A glutamate on one helix of the target lies within reach of all three binding loops of our nanobody. The target is a DUF2982 domain-containing protein from Photobacterium, possibly just one domain of it.

Target sequence: MLLATRYFNTSTMSFTLTFMHCQFHSHYGGWTTTWHNIAHIDHATLGSQGWHSSLPWIGIRLKSYDHFIQTICPRVASRILLEQRILLVMALKHSDSPNYQLEDILFDDSPFITQNGEQLLGLQAMLANRMRYNRELLGFDFFIADDVLDRPINDFIGLLRRYKAAAA

Starting nanobody: QVQLVESGGGLVQAGGSLRLSCAASGITDEIAVMGWYRQAPGKERELVAGIQLLIGKTYYADSVKGRFTISRDNAKNTVYLQMNSLKPEDTAVYYCAARLIGSLEIAYWGQGTQVTVSS

Computed backbone of the complex, before any changes:
Amino acid sequence: MLLATRYFNTSTMSFTLTFMHCQFHSHYGGWTTTWHNIAHIDHATLGSQGWHSSLPWIGIRLKSYDHFIQTICPRVASRILLEQRILLVMALKHSDSPNYQLEDILFDDSPFITQNGEQLLGLQAMLANRMRYNRELLGFDFFIADDVLDRPINDFIGLLRRYKAAAA
Amino acid sequence: QVQLVESGGGLVQAGGSLRLSCAASGITDEIAVMGWYRQAPGKERELVAGIQLLIGKTYYADSVKGRFTISRDNAKNTVYLQMNSLKPEDTAVYYCAARLIGSLEIAYWGQGTQVTVSS
């Protein structure tokens, strides 16, 4: 059984990794997900046939959006929408299917129906919609910037994967 | 691997309609987008319509909006292009295309089906 351990990048941002949960903390609040709700953890890349670029982000793909969106602090959800928009913008500029107007998808708040059949509205719907666009174009729902980590990206990915593997 | 097989092309008079089908087979779980491109002789291949399988959102080239409709079978792995009010300038080889989750490029192309619109 892994002990709960807190990891700090600066005095204002940290992670708490327990045997059940991955939690992010910041001045604006945080988010939480269970390890069982994480489908995939990897280094984010801008992927195209013929070329690939590593991005300074960890990608997270979830199994279900319900708990994550229902429990994330609204200020953190807003900051994800703003700070991580550059990933969606870059993906759109390099996509073979550039039919999206950026303004139509960047803050798309159309009602969203979760896997459990719950309807999300407003900011929660906007985050859910963003996560689906991110998944389509980048393979992940949301991201963790390297500048909030206490170690190099690949070392932190290894740490997260070890906790996920131990959570059985 | 994914294989895409188009059908439904042919010859039609201007103002008429055709319905194209694209069946995907193989390892299809990771398909994010399916769509249609076309290429007329001497011209570059251009996007016609697409559908995001994860979100269900559709998109169209300006030249076909209001006339063409992309849809998919609820049983999955097949998309259709309903082409109404056809014009001679719609004459082209139409290709089905698929893009995978997390990829920015078309990963798979069909062999193409000819659509010819006569005056």
């Amino acid at each position: 059984m892994l002990l709960a351990t807190r990891y700090f990048n600066t005095s204002t941002m940290s992670f708490t990794l327990t045997f059940m949960h991955c939690q992010f903390h910041s001045h604006y609040g945080g988010w939480t997900t269970t390890w069982h709700n994480i489908a995939h953890i990897d280094h984010a890349t801008l992927g195209s046939q013929g070329w690939h670029s590593s991005l300074p982000w960890i990608g997270i793909r979830l199994k279900s959006y319900d708990h994550f969106i229902q429990t994330i602090c609204p200020r953190v959800a807003s900051r994800i929408l703003l700070e991580q928009r550059i990933l969606l913008v870059m993906a759109l500029k390099h996509s073979d299917s550039p039919n999206y107007q950026l303004e139509d998808i960047l803050f798309d708040d159309s009602p969203f129906i979760t896997q459990n059949g719950e309807q999300l509205l407003g900011l929660q719907a906007m985050l859910a919609n963003r996560m689906r666009y991110n998944r389509e174009l980048l393979g992940f729902d949301f991201f963790i910037a390297d500048d909030v980590l206490d170690r190099p990206i690949n070392d932190f990915i290894g740490l997260l994967r070890r906790y996920k593997a131990a959570a059985a | 691997q994914v294989q895409l097989v188009e059908s439904g092309g042919g010859l039609v008079q201007a103002g008429g309609s055709l319905r194209l089908s694209c069946a995907a087979s193989g390892i299809t779980d990771e398909i994010a987008v399916m769509g249609w491109y076309r290429q007329a002789p001497g011209k570059e291949r251009e996007l016609v319509a697409g559908i995001q399988l994860l979100i269900g959102k559709t998109y169209y080239a300006d030249s076909v909006k209001g006339r063409f409709t992309i849809s998919r079978d609820n049983a999955k792995n097949t998309v259709y292009l309903q082409m109404n009010s056809l014009k001679p300038e719609d004459t082209a080889v139409y290709y089905c295309a698929a893009r995978l989750i997390g990829s920015l490029e078309i990963a798979y192309w069909g062999q193409g089906t000819q659509v010819t619109v006569s005056s």

That glutamate is Glu136, numbering sequentially along each chain rather than by an antibody scheme. Every structure and binding effect here is computed and would need confirming by experiment. We compare each variant with the template, the best design so far.

## Variant 1: CDR2 and CDR3

We begin with I55V and E105P. Binder Ile55 rests on target Arg132 and Tyr133, while binder Glu105 touches Ser48, Gln49 and Asp96 and hydrogen-bonds to Gln49's backbone. Predicted affinity falls, and no reliable pose emerges. Proline may constrain CDR3 awkwardly.

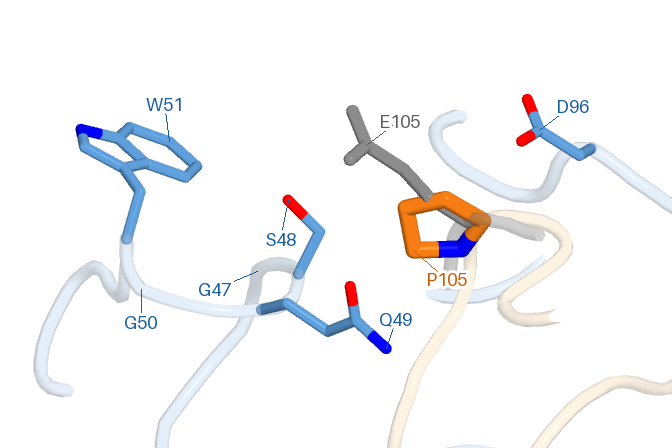
E105P near target Ser48, Gln49 and Asp96, with the old side chain gray, the new orange and target residues blue. These views use one predicted model apiece and draw its polar contacts as dashes; the text counts only contacts that most of the models share.

## Variant 2: Neighbors in CDR3

Next come I101Y and G102R. Binder Ile101 lies against target Arg135, and Gly102 makes a backbone hydrogen bond with Glu136. Again predicted affinity falls, leaving the placement uncertain. Two larger side chains might crowd the helix.

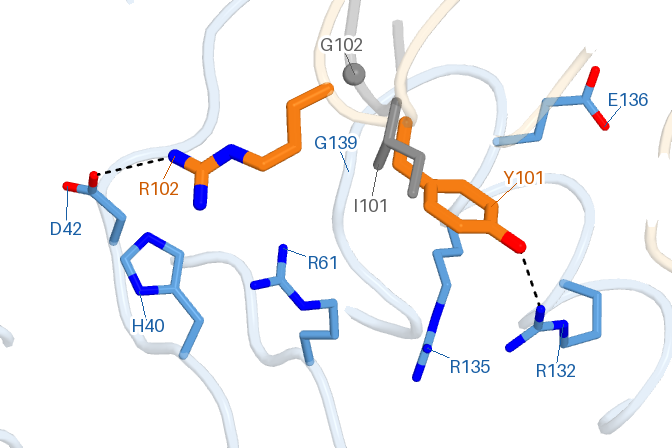
I101Y and G102R beside target Arg135 and Glu136.

## Variant 3: Glycine and serine

G102V replaces the same glycine, and S103Q a serine that grazes target Gly47, Glu136 and Leu137. The pair lowers predicted affinity and yields no dependable complex. Perhaps this backbone needs glycine's flexibility.

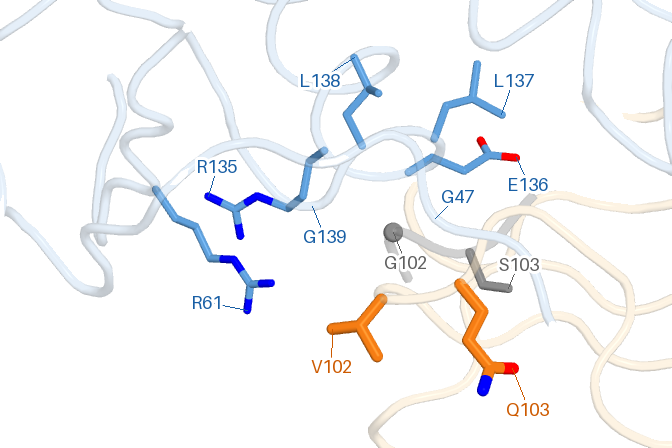
G102V and S103Q, overlaid on the template's pose, near target Glu136 and Leu137.

## Variant 4: Glutamine and leucine

Consider Q52L with L104M. Binder Gln52 hydrogen-bonds to target Tyr100 and Glu136. Binder Leu104 nestles among Leu46, Ala91, His94, Ser95 and Leu137, its backbone bonded to Gly47 and Asp96. Predicted affinity drops, with no clear docking. Leucine cannot replace glutamine's hydrogen bonds, which may contribute.

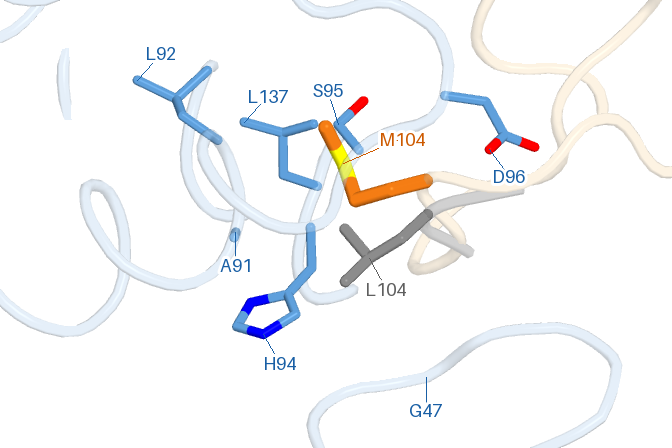
L104M, overlaid on the template's pose, among target Ala91, His94 and Leu137.

## Variant 5: The same two sites

Q52T and L104R replace that hydrogen-bonding glutamine and pocket-filling leucine differently. The result is a fall in predicted affinity and an unresolved pose. Threonine may be too short, and arginine brings charge into a largely nonpolar pocket.

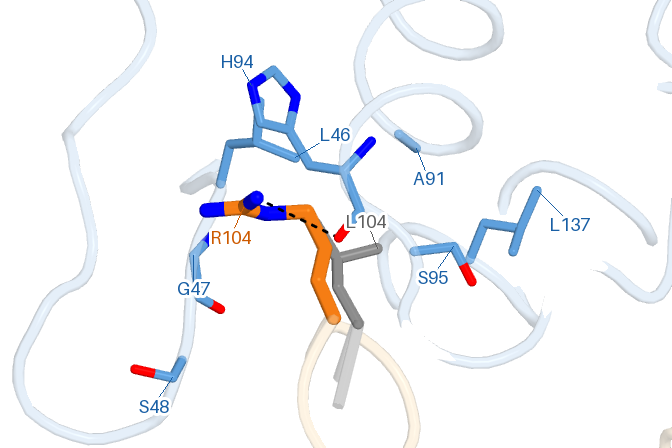
L104R among target Leu46, Ala91 and Leu137.

## Variant 6: Two aromatics

Now Q52W joins I101Y, altering the contacts with target Tyr100, Glu136 and Arg135. Predicted affinity falls. We have no trustworthy structure, but either ring could be too bulky beside the helix.

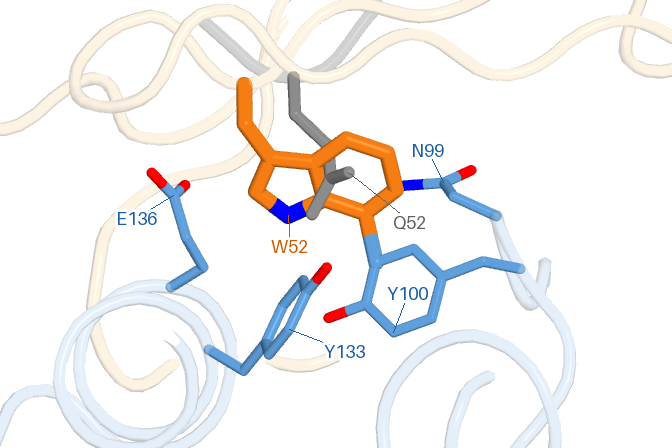
Q52W near target Tyr100 and Glu136.

## Variant 7: CDR1 and CDR2

A32N and L54A change two binder residues that lean on target Glu136, with Leu54 also covering Arg135. Down goes predicted affinity, and the binding mode is unclear. Alanine may leave too little side chain against the helix.

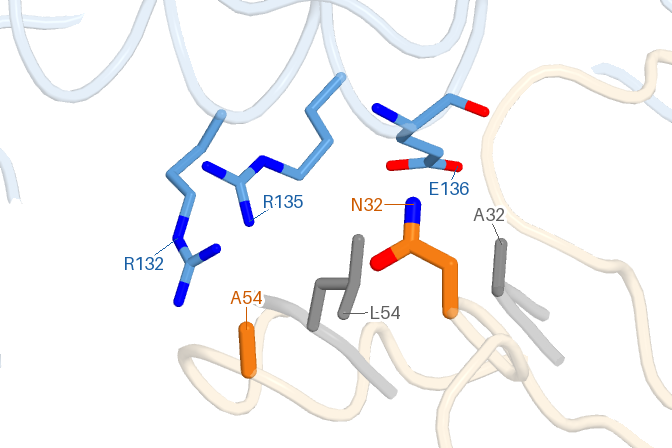
A32N and L54A beside target Arg132, Arg135 and Glu136.

## Variant 8: A ring and an acid

L54F enlarges that helix-facing leucine, while E105D shortens the glutamate near target Gln49 and Asp96. Predicted affinity declines without a settled pose. Aspartate keeps a negative charge near Asp96, and phenylalanine may fit poorly.

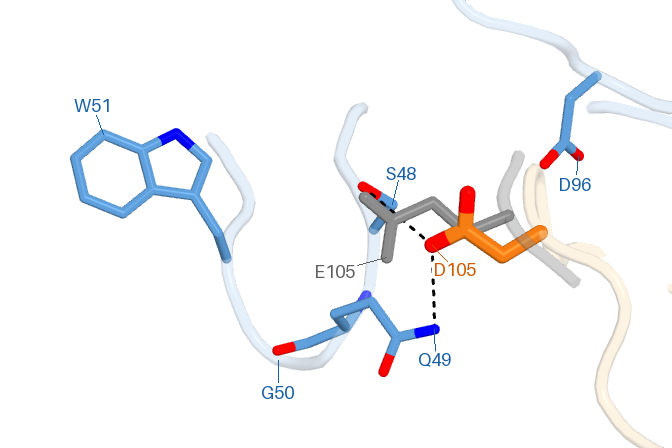
E105D near target Gln49 and Asp96.

## Variant 9: Two smaller side chains

L54V trims the leucine on target Arg135 and Glu136, and S103A the lightly touching serine. Predicted affinity holds about level. Binder Val54 meets Arg132 and Arg135, adding a backbone hydrogen bond to Arg132, but binder Tyr59 loses target Asn99 and Leu104 loses Leu137. Gains and losses plausibly cancel, and we keep the template.

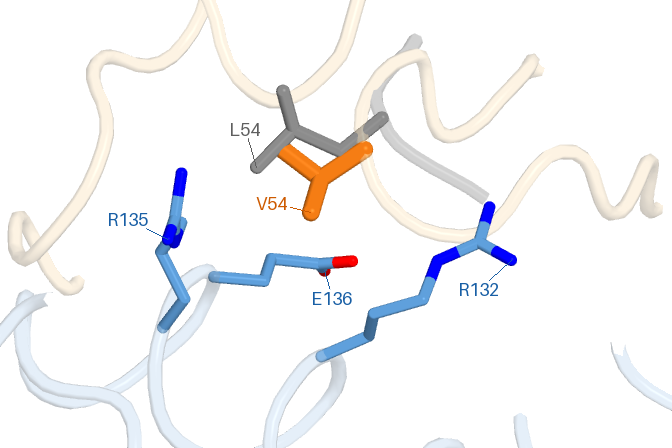
L54V beside target Arg132, Arg135 and Glu136.

## Variant 10: Two tyrosines

R99Y removes a salt bridge to target Glu136, and S103Y replaces the peripheral serine. There is little change in predicted affinity. The new tyrosines reach target Asp96 and Ser97, and target His52, respectively. Binder Gln52 loses its hydrogen bonds, while the backbones of binder Leu54 and Ile55 bond to Glu136, apparently compensating. The template stays.

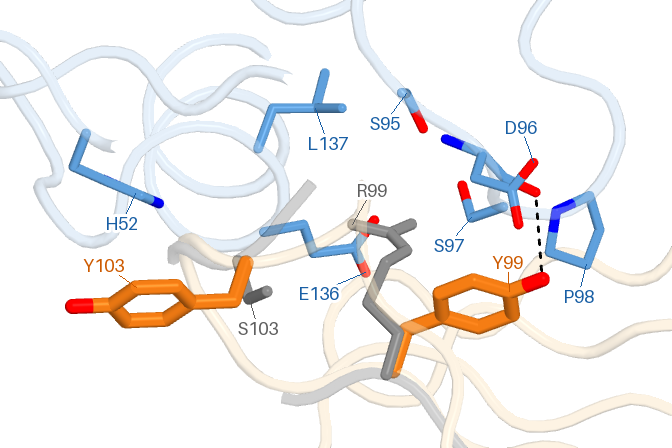
R99Y and S103Y with target His52, Asp96, Ser97 and Glu136.

## Variant 11: Positions 53 and 105

Take L53F and E105V. Binder Leu53 has no steady target contact, whereas Glu105 bonds to Gln49's backbone and sits near the like-charged Asp96. Predicted affinity rises sharply, giving us a new template. Val105 touches target Ser48 and Asp96, and Phe53 still has no lasting contact. Relief of charge repulsion is a likely reason, though the proline variant suggests shape matters too, and Phe53 could help indirectly.

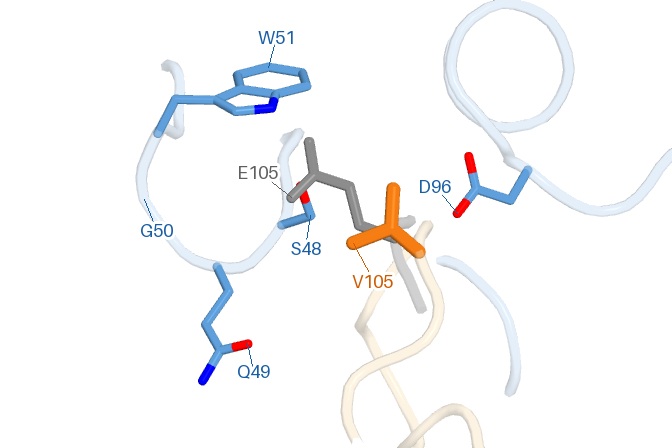
E105V near target Ser48, Gln49 and Asp96.

## Variant 12: Neighbors in CDR2

L54G and I55V shrink the residues covering target Arg135, Glu136 and Tyr133. Predicted affinity falls steeply, and no convincing complex forms. Glycine removes a packing side chain and may loosen the loop.

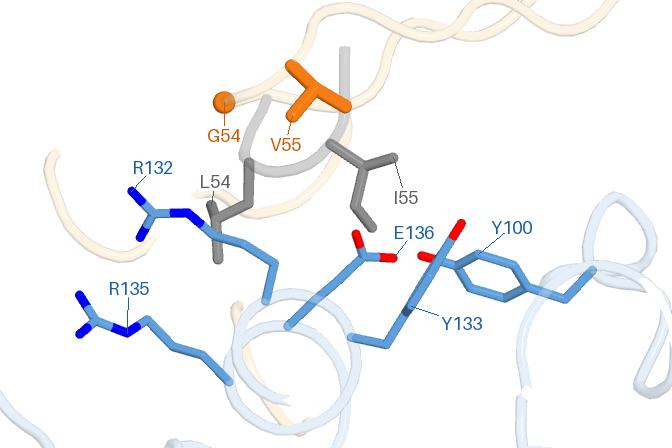
L54G and I55V, overlaid on the template's pose, near target Tyr133, Arg135 and Glu136.

## Variant 13: Two arginines

Here we have Q52R and S103R. In this template, binder Gln52 bonds only to target Tyr100, and Ser103 brushes Glu136 and Leu137. Predicted affinity rises, and both edits carry forward. Binder Arg52 keeps that bond, adds one to target Pro98's backbone, and forms a salt bridge with Glu136. Binder Tyr59 gains Pro98, and Arg99 bonds to Ser97. Arg103 remains peripheral, so Arg52's reach and charge are the likelier explanation.

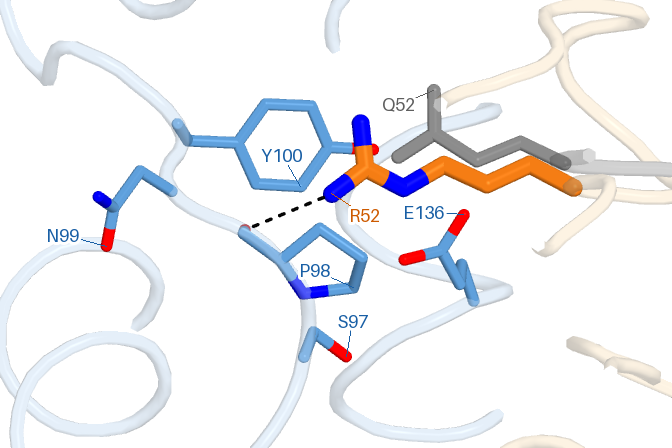
Q52R among target Pro98, Tyr100 and Glu136.

## Variant 14: Positions 55 and 100

I55V shortens the isoleucine on target Tyr133, and L100N replaces a binder leucine that just skims Glu136. Up goes predicted affinity, and this becomes the template. Val55 touches both Arg132 and Tyr133, Val105 gains Gln49, and Asn100 stays marginal, while Arg52 loses its bond to target Tyr100. The contacts don't fully explain the gain, but they show valine can fit, so the earlier losses with I55V may reflect its partner edits.

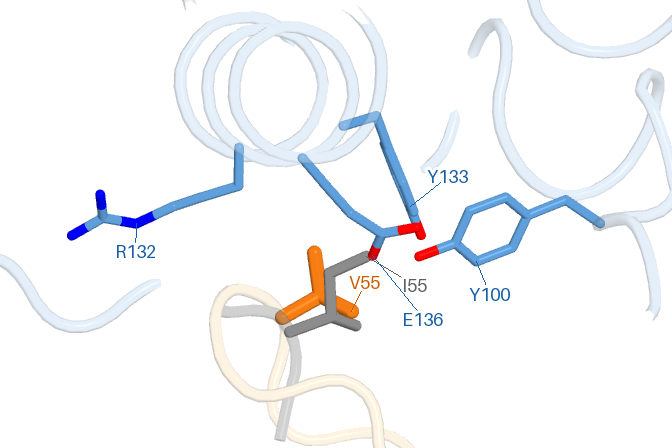
I55V beside target Arg132 and Tyr133.

## Variant 15: Larger rings

Y59W alters the binder's contact with target Pro98, and L104F the leucine lodged among Leu46, Ala91 and Leu137. We see a large fall in predicted affinity and no credible pose. The pocket may be sized for leucine, though tryptophan could share responsibility.

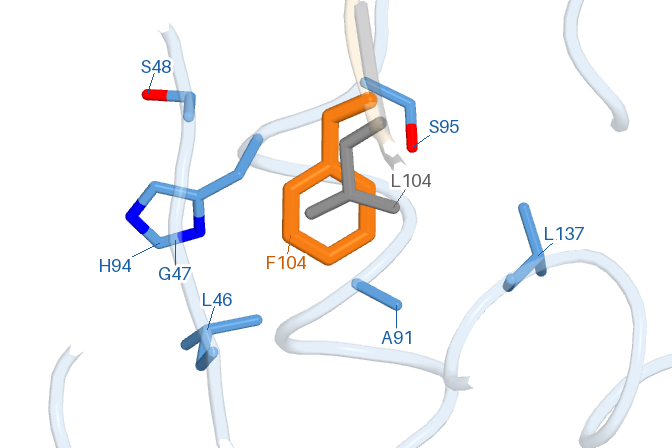
L104F among target Leu46, Ala91, His94 and Leu137.

## Variant 16: Further along CDR3

With V105Y and I106R, we change a valine touching target Gln49 and Asp96, and an isoleucine whose backbone bonds to Asp96. Predicted affinity plunges, leaving the orientation undefined. Extra bulk may disturb the backbone bonds here.

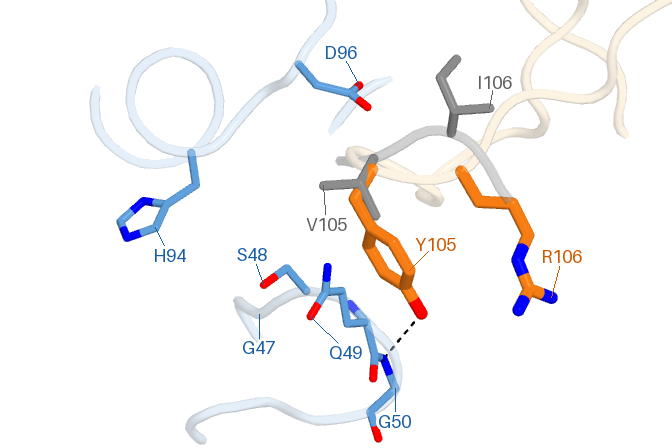
V105Y and I106R near target Gln49 and Asp96.

## Variant 17: Charges in CDR1

E30V removes a salt bridge to target Arg61, and A32R replaces an alanine now only grazing Glu136. Predicted affinity falls a long way, with no reliable docking. The lost bridge may matter, and arginine may lack room despite the nearby acid.

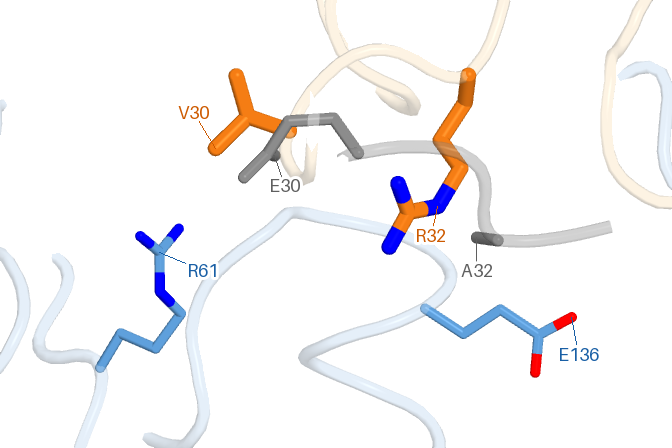
E30V and A32R near target Arg61 and Glu136.

## What this target wants

The best design is variant 14, carrying Q52R, L53F, I55V, L100N, S103R and E105V. Its predicted affinity is far above the start's, and its modelled interface is moderately confident.

Final nanobody: QVQLVESGGGLVQAGGSLRLSCAASGITDEIAVMGWYRQAPGKERELVAGIRFLVGKTYYADSVKGRFTISRDNAKNTVYLQMNSLKPEDTAVYYCAARNIGRLVIAYWGQGTQVTVSS

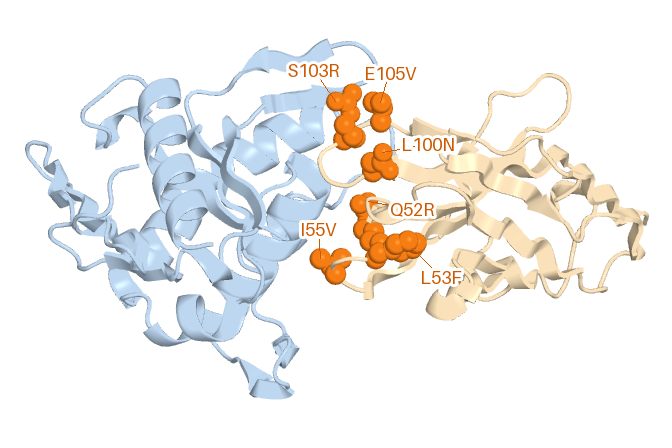
The final complex, with the target pale blue, the binder pale orange and side chains changed from the start as orange spheres.

Because edits came in pairs, individual preferences are inferences. The predictions favor arginines at binder positions 52 and 99 around target Glu136, with binder Glu30 pairing with Arg61 and binder Lys57 with Asp108. They favor medium aliphatic side chains at binder positions 54, 55 and 101 along the helix, and tyrosine at 59 against target Pro98.

In CDR3, they favor glycine at 102, leucine at 104 in the pocket, and a compact, uncharged valine at 105, preserving the backbone bonds to target Gly47, Asp96 and Glu136. Binder position 103 appears tolerant. They argue against an acid facing Asp96, proline or a large ring at 105, replacing Leu104, and cutting position 54 down to alanine or glycine.